# Nanobody recognition of a Thermotogae cysteine methyltransferase

The target was a cysteine methyltransferase from Thermotogae.

Target sequence: MGGKSSLYKRIYETVRRVPRGKVATYGQIANIVGCTPRMVGFALAALKADDVPWHRIVNSKGTISLKDSDWGVIQRQMLEDEGIEFNEKKIDLARFGWQGDEY

Starting nanobody, numbered sequentially rather than by an antibody scheme: QVQLQESGGGLVQPGGSLRLSCAASGRISEFSILGWFRQAPGKGREFVASIFWFDGDTDYTDSVKGRFTISRDNAKNTMYLQMNNLKPEDTATYYCARILFGLGRTRPKFYDHWGQGTQVTVSS

Backbone model:
């Protein structure tokens, strides 16, 4: 319980660092934190606080993983409001990908 | 593809207890949050409690804290709501439901699967 809470906090802190107008992948967050992309997915699914920019996290193909739900539509709109461009369902990660927090 | 079925409702006196069950017939994703909602006549569906299927983490609306306990049994694919110290204002149809994202857990419109409901009546 304590280890899981600490891991979620580190994931959320890392996600908060993704700036407006950029996206990161689940794998990128996982590498920074030292966990698996699946654990990043669980942490985001478990979100209770609304101050974590979960919408800036996409899969390694540059697409939204929240398919078949209203949340995927909400995520796309939030990203477009930030200036992210989609080509069909795909974000150009070379243009819009976050470089990562080197520290 | 998951189907949810509530059971365990009934008539009880104030101060009494009931245990509701929500059996799932189908696969529950580990990313799922299952929730209990209740609806009194003439009112909308109100969030009661939720549980994250992966790790069992819970949330409760304030009016039931200390009285209700949500739990799950992964082996039986079943969620429970233990309701103690029941009050007349707890009278409602209770529904179980599933959502795949935690920020929507208190809002009925974001739940994509619902049971048919079980009646709980607390009568003096």
């Amino acid at each position: 319980m304590g280890g899981k809470s600490s891991l979620y906090k580190r994931i959320y802190e890392t996600v908060r660092r993704v700036p407006r107008g950029k996206v990161a992948t689940y794998g990128q967050i996982a590498n920074i934190v030292g966990c698996t992309p699946r654990m990043v997915g669980f942490a985001l699914a478990a979100l209770k606080a609304d101050d974590v920019p979960w919408h800036r996290i996409v899969n390694s193909k540059g697409t939204i993983s929240l398919k078949d739900s209203d949340w995927g539509v909400i995520q796309r709109q939030m990203l477009e409001d930030e200036g992210i461009e989609f080509n069909e369902k795909k974000i150009d990660l070379a243009r819009f990908g976050w470089q990562g927090d080197e520290y | 593809q998951v189907q949810l079925q509530e059971s365990g409702g009934g008539l009880v006196q104030p101060g009494g207890s009931l245990r509701l069950s929500c059996a799932a017939s189908g696969r529950i994703s580990e990313f799922s949050i299952l929730g209990w909602f209740r609806q009194a006549p003439g009112k909308g569906r109100e969030f009661v409690a939720s549980i994250f299927w992966f790790d069992g983490d819970t949330d409760y609306t304030d009016s039931v804290k200390g009285r209700f306990t949500i739990s799950r049994d992964n082996a039986k694919n079943t969620m429970y709501l233990q309701m103690n110290n029941l009050k007349p204002e707890d009278t409602a149809t209770y529904y179980c439901a599933r959502i795949l994202f935690g920020l929507g857990r208190t809002r009925p419109k974001f739940y994509d699967h619902w049971g048919q409901g079980t009646q709980v009546t607390v009568s003096s």

All structures and binding outcomes here were computed, with no affinity measurements behind them.

## 1. Binder positions 55, 59 and 104

With glutamate in place of Asp55, serine in place of Asp59 and alanine in place of Gly104, predicted binding was impaired relative to the starting nanobody, the first baseline. In CDR2, the longer Glu55 formed a salt bridge with the target's Lys4 and a hydrogen bond to Tyr8, while Ser59 reduced a salt bridge with the target's Lys48 to a hydrogen bond. In CDR3, Ala104 settled against the target's Trp71, but the binder's Leu103 lost Trp54 and Trp71. The losses apparently outweighed the gains, and the baseline stood.

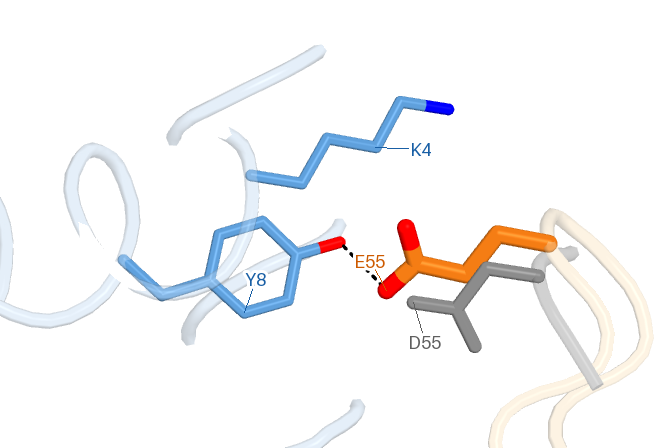
Glutamate in place of Asp55 near the target's Lys4 and Tyr8, with the old side chain gray, the new one orange and target residues blue. Only one of the repeated predictions is pictured each time, with dashes for its possible hydrogen bonds; some don't hold up in repeat predictions, and the text doesn't count them.

## 2. Binder positions 99 and 101

The predicted verdict on alanine in place of Ile99 and leucine in place of Phe101 was much worse binding. In the baseline, Phe101 of CDR3 lay against the target's Trp54 and Trp71, and Ile99 grazed Trp71. Both replacements removed hydrophobic bulk, but the design could not be placed reliably on the target, leaving the cause unclear.

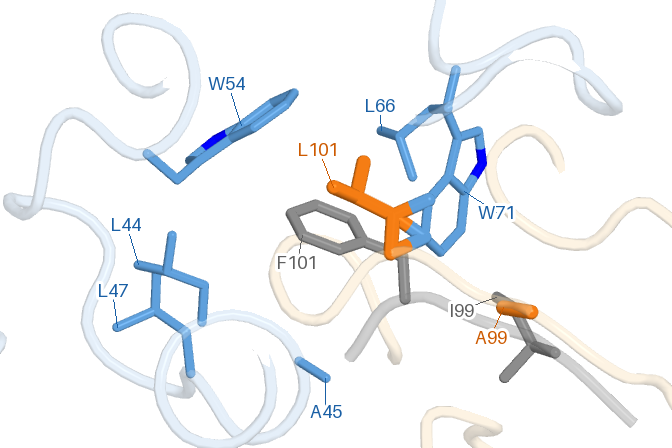
Leucine in place of Phe101 and alanine in place of Ile99, with the target's Trp54, Leu66 and Trp71.

## 3. Binder positions 30, 31 and 54

Once valine stood in place of both Glu30 and Phe31, and methionine in place of Phe54, the nanobody became a far weaker predicted binder. No dependable complex emerged. All three original residues had touched the target's helical Phe42, and Glu30 of CDR1 had also paired with Arg38, a salt bridge that valine cannot form.

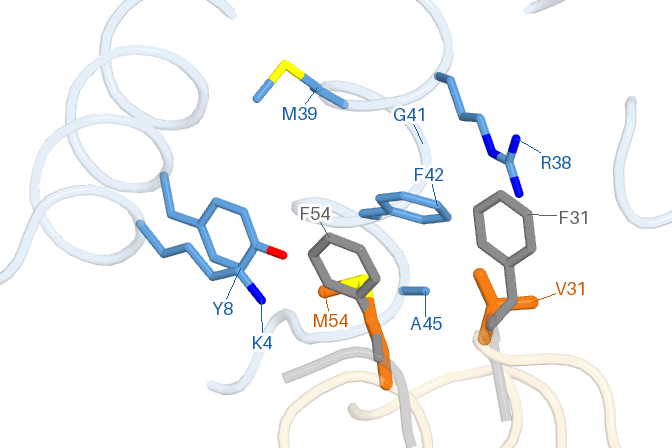
Valine in place of Phe31 and methionine in place of Phe54, with the target's Arg38, Met39 and Phe42.

## 4. Binder positions 33, 57 and 107

With valine in place of Ile33, asparagine in place of Asp57 and leucine in place of Arg107, the modelled interaction suffered greatly. Val33, like isoleucine, only brushed the target's Ala45, and position 107 made no lasting contact in either form. Asn57 exchanged a salt bridge with the target's Lys48 for a hydrogen bond. The binder's Asp59 also lost its bridge to that lysine, and its Leu103 left Leu47 and Lys48. Despite new hydrogen bonds elsewhere, the hold on this target loop seemed to have loosened.

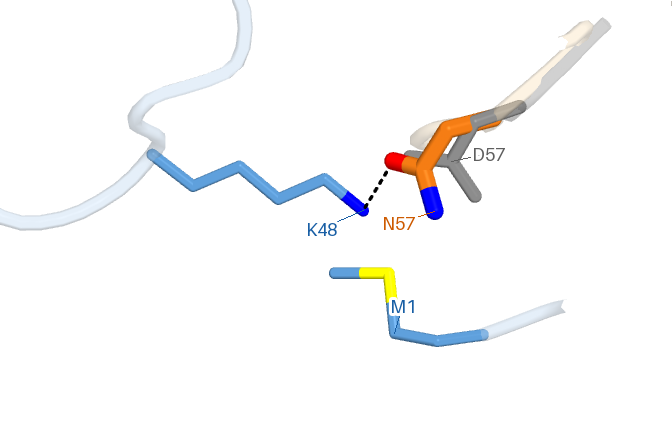
Asparagine in place of Asp57, with the target's Met1 and Lys48.

## 5. Binder positions 30 and 55

In terms of predicted binding, the design with methionine in place of Glu30 and valine in place of Asp55 was severely impaired. Its position on the target was uncertain. Each replacement removed an acid from beside a basic target residue, Arg38 and Lys4 respectively, which may have cost electrostatic attraction.

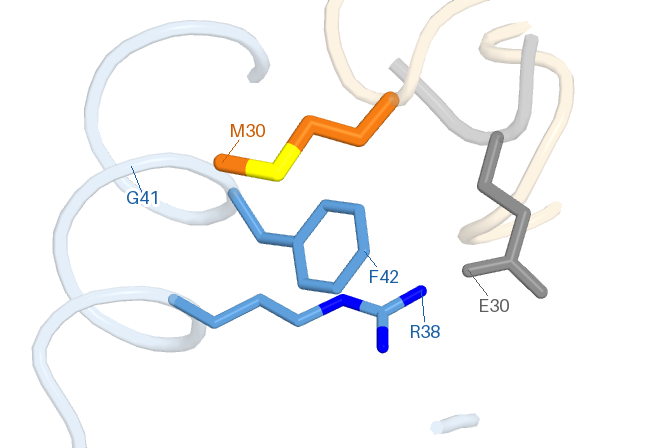
Methionine in place of Glu30, with the target's Arg38, Gly41 and Phe42.

## 6. Binder positions 52 and 103

For tyrosine in place of Phe52 and glutamine in place of Leu103, the computed verdict was a sharp decline, with no trustworthy binding geometry. Phe52 had covered the target's Phe42, Ala45 and Ala46, while Leu103 had nestled among Leu47, Lys48, Trp54 and Trp71. Both replacements brought polar groups to largely nonpolar surfaces, where shedding water was probably costly.

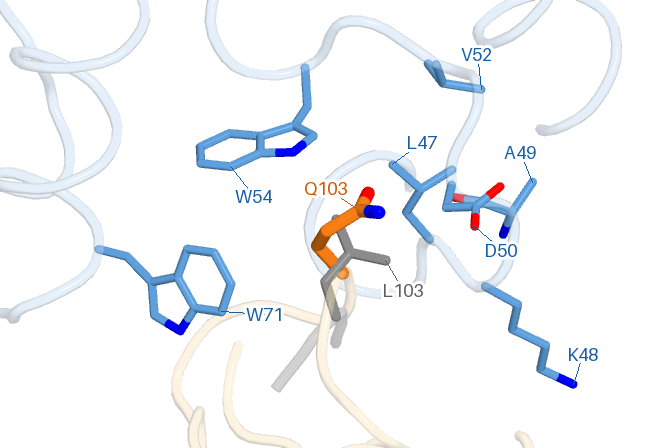
Glutamine in place of Leu103, with the target's Leu47, Lys48, Trp54 and Trp71.

## 7. Binder positions 33 and 57

Once tryptophan was introduced in place of Ile33 and leucine in place of Asp57, the nanobody became a tighter predicted binder. Where isoleucine had scarcely reached the target's Ala45, Trp33 of CDR1 hydrogen-bonded to its backbone and lay against Ala46 and Lys48. The indole suited this spot by offering both a hydrogen-bond donor and a broad nonpolar face. Leu57 rested against Lys48, whose long hydrocarbon stem can serve as a packing surface.

The binder's Asp55 gained a hydrogen bond to Tyr8, and its Thr58 a backbone hydrogen bond to Lys48. The salt bridges from positions 57 and 59 disappeared, as did the bonds from the binder's Arg105 to the backbone of Ala46 and Leu47. Close packing evidently could compensate for lost charge pairs, though neither replacement was tested alone. This design became the baseline.

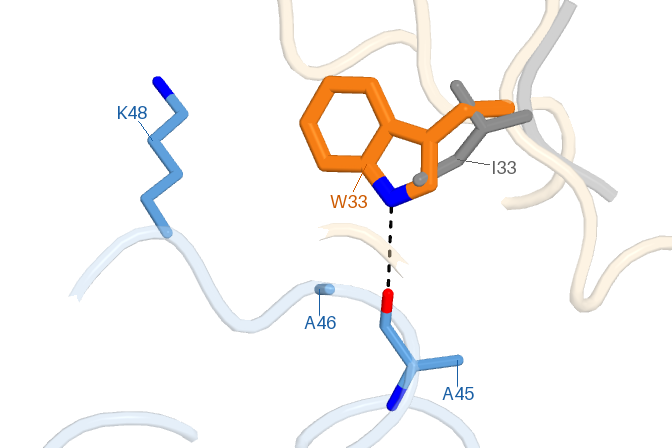
Tryptophan in place of Ile33, with the target's Ala45, Ala46 and Lys48.

## 8. Binder positions 31, 57 and 105

With methionine in place of Phe31, phenylalanine in place of Leu57 and asparagine in place of Arg105, the predicted interaction suffered badly. Phe31 had spanned the target helix from Arg38 to Ala45. Leu57 and Arg105 had both leaned on the target's Lys48, the arginine also bonding to its backbone. Reshaping two partners of that lysine may have been disruptive, but no reliable structure was available to show it.

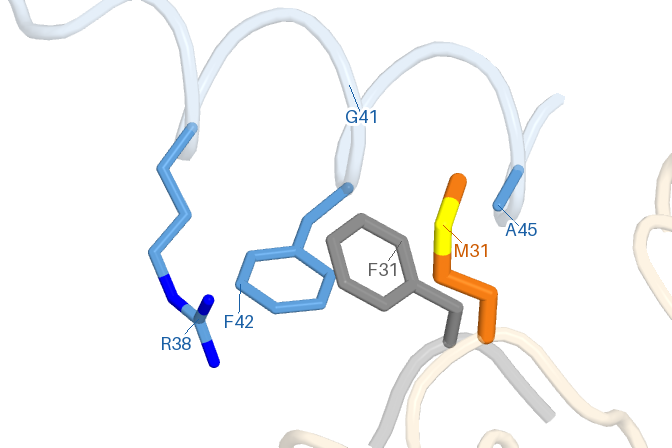
Methionine in place of Phe31, with the target's Arg38, Gly41, Phe42 and Ala45.

## 9. Binder positions 54, 57 and 110

Predicted binding was impaired in the design with tyrosine in place of Phe54, glycine in place of Leu57 and leucine in place of Phe110. Tyr54 preserved contact with the target's Lys4, Met39 and Phe42, and Leu110 still met Trp71. The clearest loss was at Gly57, which had no side chain to lay against the target's Lys48. The binder's Arg27 also approached the target's Arg38, a potentially repulsive pairing.

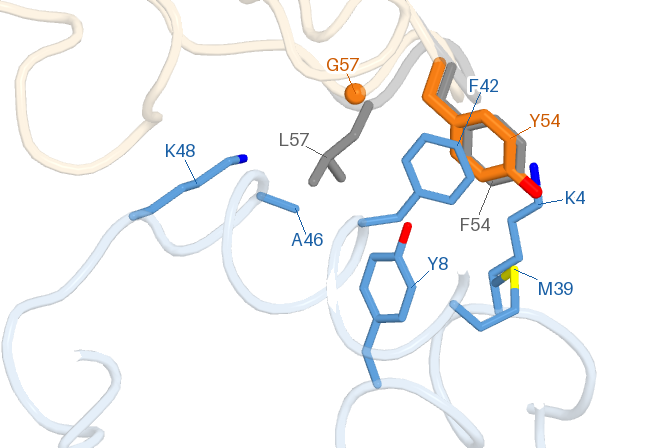
Tyrosine in place of Phe54 and glycine in place of Leu57, with the target's Met39, Phe42 and Lys48.

## 10. Binder positions 33, 103 and 104

The computed verdict on isoleucine in place of both Trp33 and Leu103, with tryptophan in place of Gly104, was far poorer binding. Ile33 gave up the hydrogen bond to the target's Ala45 and the packing against Ala46 and Lys48. Ile103 retained the backbone bond to the target's Leu47, but of the site leucine had filled, from Leu47 through Asp50 to Trp54 and Trp71, its side chain met only Asp50. Branching nearer the backbone perhaps fitted poorly, and the new contact between Trp104 and the target's Trp71 did not compensate.

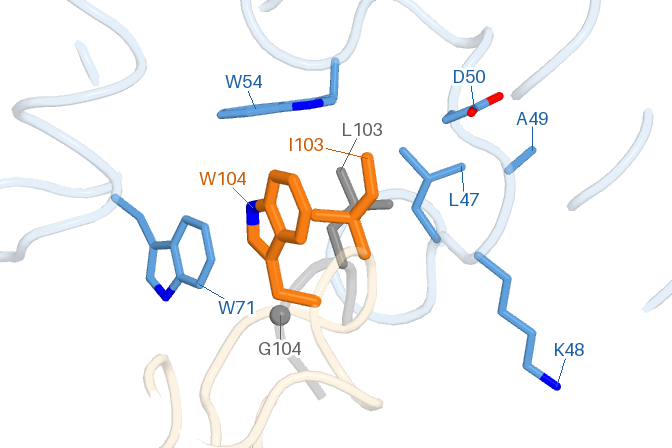
Isoleucine in place of Leu103 and tryptophan in place of Gly104, with the target's Leu47, Asp50, Trp54 and Trp71.

## 11. Binder positions 30 and 54

Once aspartate stood in place of Glu30 and methionine in place of Phe54, the nanobody was expected to bind more weakly. Both still touched the target's Phe42, but Asp30 lost the salt bridge with Arg38 and Met54 lost Met39. Aspartate carries the same charge on a chain one carbon shorter, so reach appeared to matter at position 30.

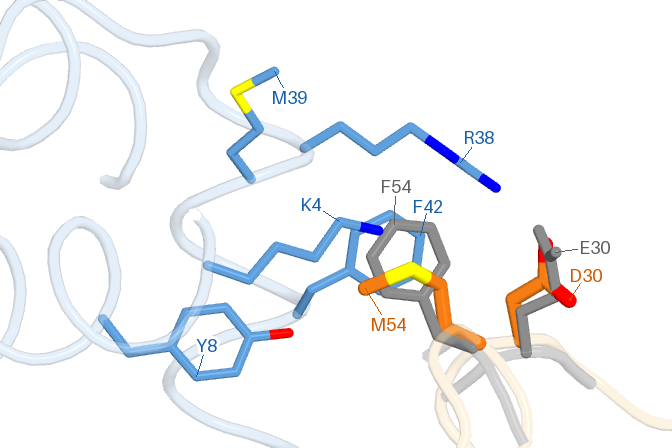
Methionine in place of Phe54 and aspartate in place of Glu30, with the target's Arg38, Met39 and Phe42.

## 12. Binder positions 57 and 103

With lysine in place of Leu57 and phenylalanine in place of Leu103, the modelled interaction suffered heavily. Lys57 made no steady contact, plausibly repelled by the target's Lys48, which now also had the charge of the binder's Arg105 close by. Phe103 reached the target's Trp54 and Trp71 but lost the loop from Leu47 to Asp50, backbone hydrogen bond included. Hydrophobicity without leucine's shape seemed insufficient.

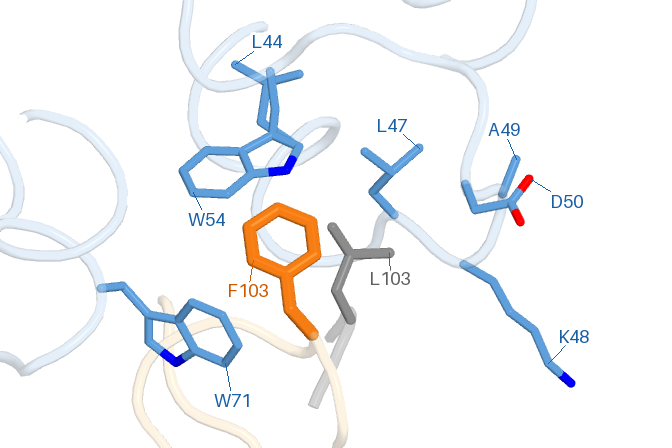
Phenylalanine in place of Leu103, with the target's Leu47 to Asp50, Trp54 and Trp71.

## 13. Binder positions 31, 99 and 101

Predicted binding was improved in the design with glycine in place of Phe31, alanine in place of Ile99 and leucine in place of Phe101. Gly31 only skimmed the target's Phe42 and Ala45, and Ala99 made no persistent contact. Leu101 kept the target's Ala45 and Trp71 while trading Trp54 for Leu66. The binder's Phe110 gained Asp70 and Ile74, although its Leu103 left Lys48.

Smaller side chains may have let CDR3 settle differently, but the contacts did not fully explain the gain. The same replacements at 99 and 101 had fared very poorly in design 2, so their effect apparently depended on the residues at 31, 33 or 57. All three replacements entered the new baseline.

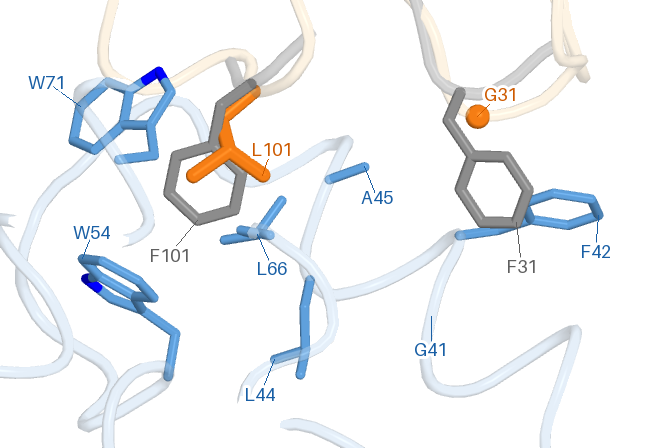
Leucine in place of Phe101 and glycine in place of Phe31, with the target's Phe42, Ala45, Trp54, Leu66 and Trp71.

## 14. Binder positions 54 and 105

For histidine in place of Phe54 and phenylalanine in place of Arg105, the predicted verdict was a steep loss of binding. The smaller, more polar His54 held the target's Phe42 but not Met39. Phe105 lay against the target's Lys48 but could not donate arginine's hydrogen bond to its backbone. The binder's Asp55, Leu57 and Thr58 also lost their contacts, suggesting a shift of CDR2 that a restored bridge from Asp59 to Lys48 did not offset.

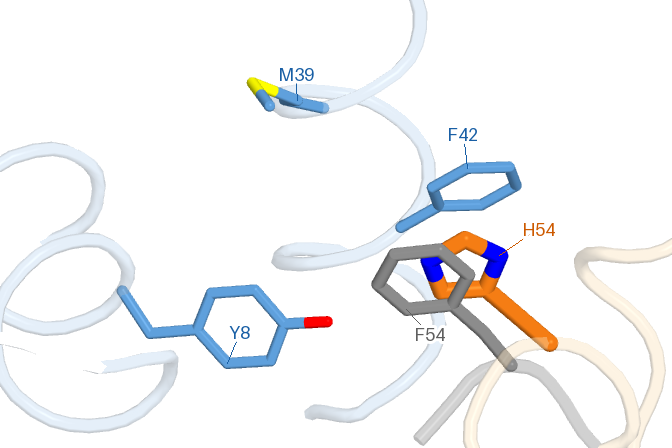
Histidine in place of Phe54, with the target's Tyr8, Met39 and Phe42.

## 15. Binder positions 52, 57 and 104

Once leucine was in place of Phe52, arginine in place of Leu57 and alanine in place of Gly104, the nanobody became a much weaker predicted binder. With no credible complex, the cause remained open. Leu52 removed the flat ring covering the target's Phe42, Ala45 and Ala46, Arg57 put a positive charge where leucine had met Lys48, and Ala104 may have restricted the bend of CDR3 near Trp71.

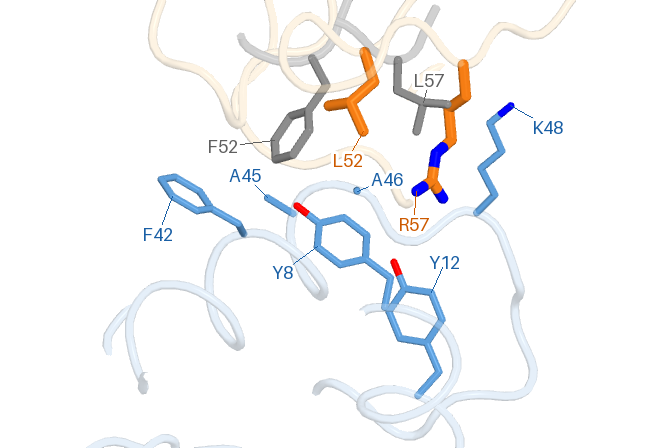
Leucine in place of Phe52 and arginine in place of Leu57, with the target's Phe42, Ala45, Ala46 and Lys48.

## 16. Binder positions 30, 54 and 100

With tyrosine in place of Glu30, leucine in place of Phe54 and serine in place of Leu100, the computed interaction suffered severely, and its geometry was unresolved. Leu100 had made only glancing contacts, including with the target's Leu66 and Trp71. The more evident sacrifices were the charge facing the target's Arg38 and the ring against Met39 and Phe42.

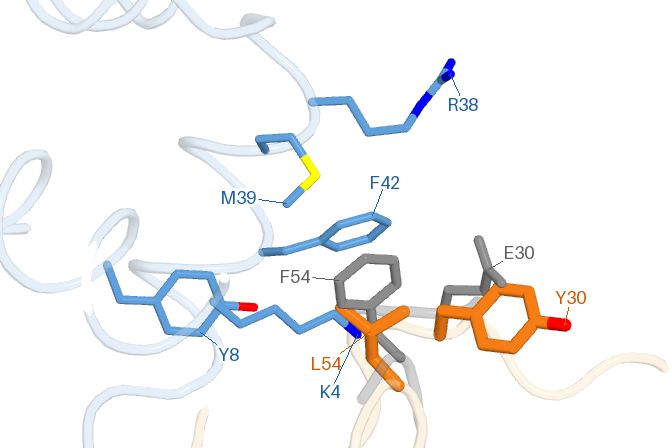
Leucine in place of Phe54 and tyrosine in place of Glu30, with the target's Arg38, Met39 and Phe42.

## 17. Binder positions 30 and 55

Predicted binding was greatly impaired with methionine in place of Glu30 and asparagine in place of Asp55. Asparagine could in principle have kept the hydrogen bond to the target's Tyr8, whereas methionine could not pair with Arg38. As in design 5, both acids were gone and no convincing complex formed, so their contributions could not be separated.

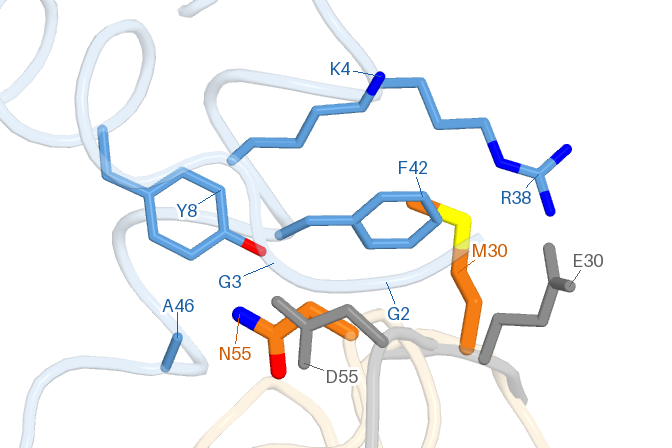
Methionine in place of Glu30 and asparagine in place of Asp55, laid onto the earlier design's pose, with the target's Lys4, Tyr8, Arg38 and Phe42.

## 18. Binder positions 31 and 54

The predicted verdict on tyrosine in place of Gly31 and glycine in place of Phe54 was markedly worse binding. Tyr31 hydrogen-bonded to the backbone of the target's Arg38 and lay along Gly41, Phe42 and Ala45. Gly54, however, abandoned the target's Met39 and Phe42, and the charge of the binder's Arg105 came close to Lys48. A ring at 31 seemingly could not stand in for one at 54.

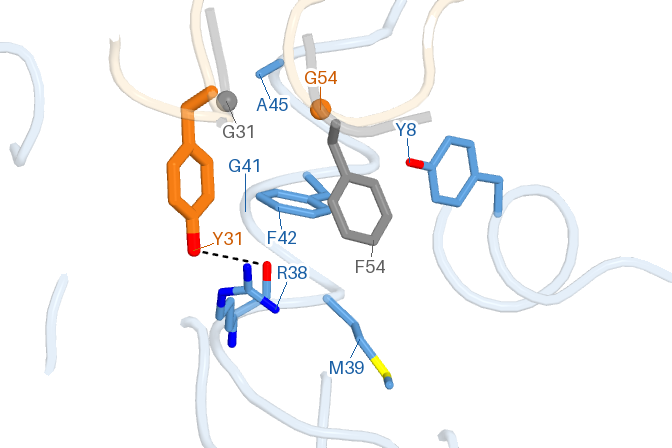
Tyrosine in place of Gly31 and glycine in place of Phe54, with the target's Arg38, Met39, Phe42 and Ala45.

## What the predictions favored

The best was design 13, which carried Gly31, Trp33, Leu57, Ala99 and Leu101. It had a confidently modelled interface and was predicted to bind far better than the starting nanobody.

Final sequence: QVQLQESGGGLVQPGGSLRLSCAASGRISEGSWLGWFRQAPGKGREFVASIFWFDGLTDYTDSVKGRFTISRDNAKNTMYLQMNNLKPEDTATYYCARALLGLGRTRPKFYDHWGQGTQVTVSS

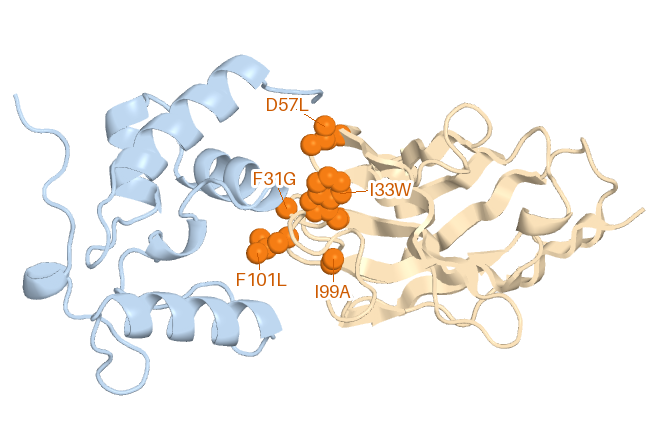
The whole final complex, with the target pale blue, the binder pale orange and side chains that differ from the start as orange spheres.

Because replacements always came in groups, the preferences at single positions were inferences. Along the target helix bearing Arg38, Met39 and Phe42, the predictions favored a binder with the charge and reach of glutamate at 30 and phenylalanine rings at 52 and 54. Nearby, its Asp55 accepted a hydrogen bond from the target's Tyr8.

From Ala45 to Lys48, the target favored backbone hydrogen bonds combined with nonpolar cover. The binder's Trp33, Leu103 and Arg105 supplied both, Thr58 and Gly102 added backbone bonds, and Leu57 lay against Lys48. Around the target's Trp71, the favored binder residues were Leu101, Leu103 and Phe110, with Lys109 forming a salt bridge to Asp70. Small residues at 31 and 99 did well in that setting.

The predictions argued against shortening or neutralizing the binder's Glu30, replacing Phe52 or Phe54, placing a positive charge at 57, enlarging Gly104, or exchanging Leu103 for a polar, beta-branched or aromatic side chain.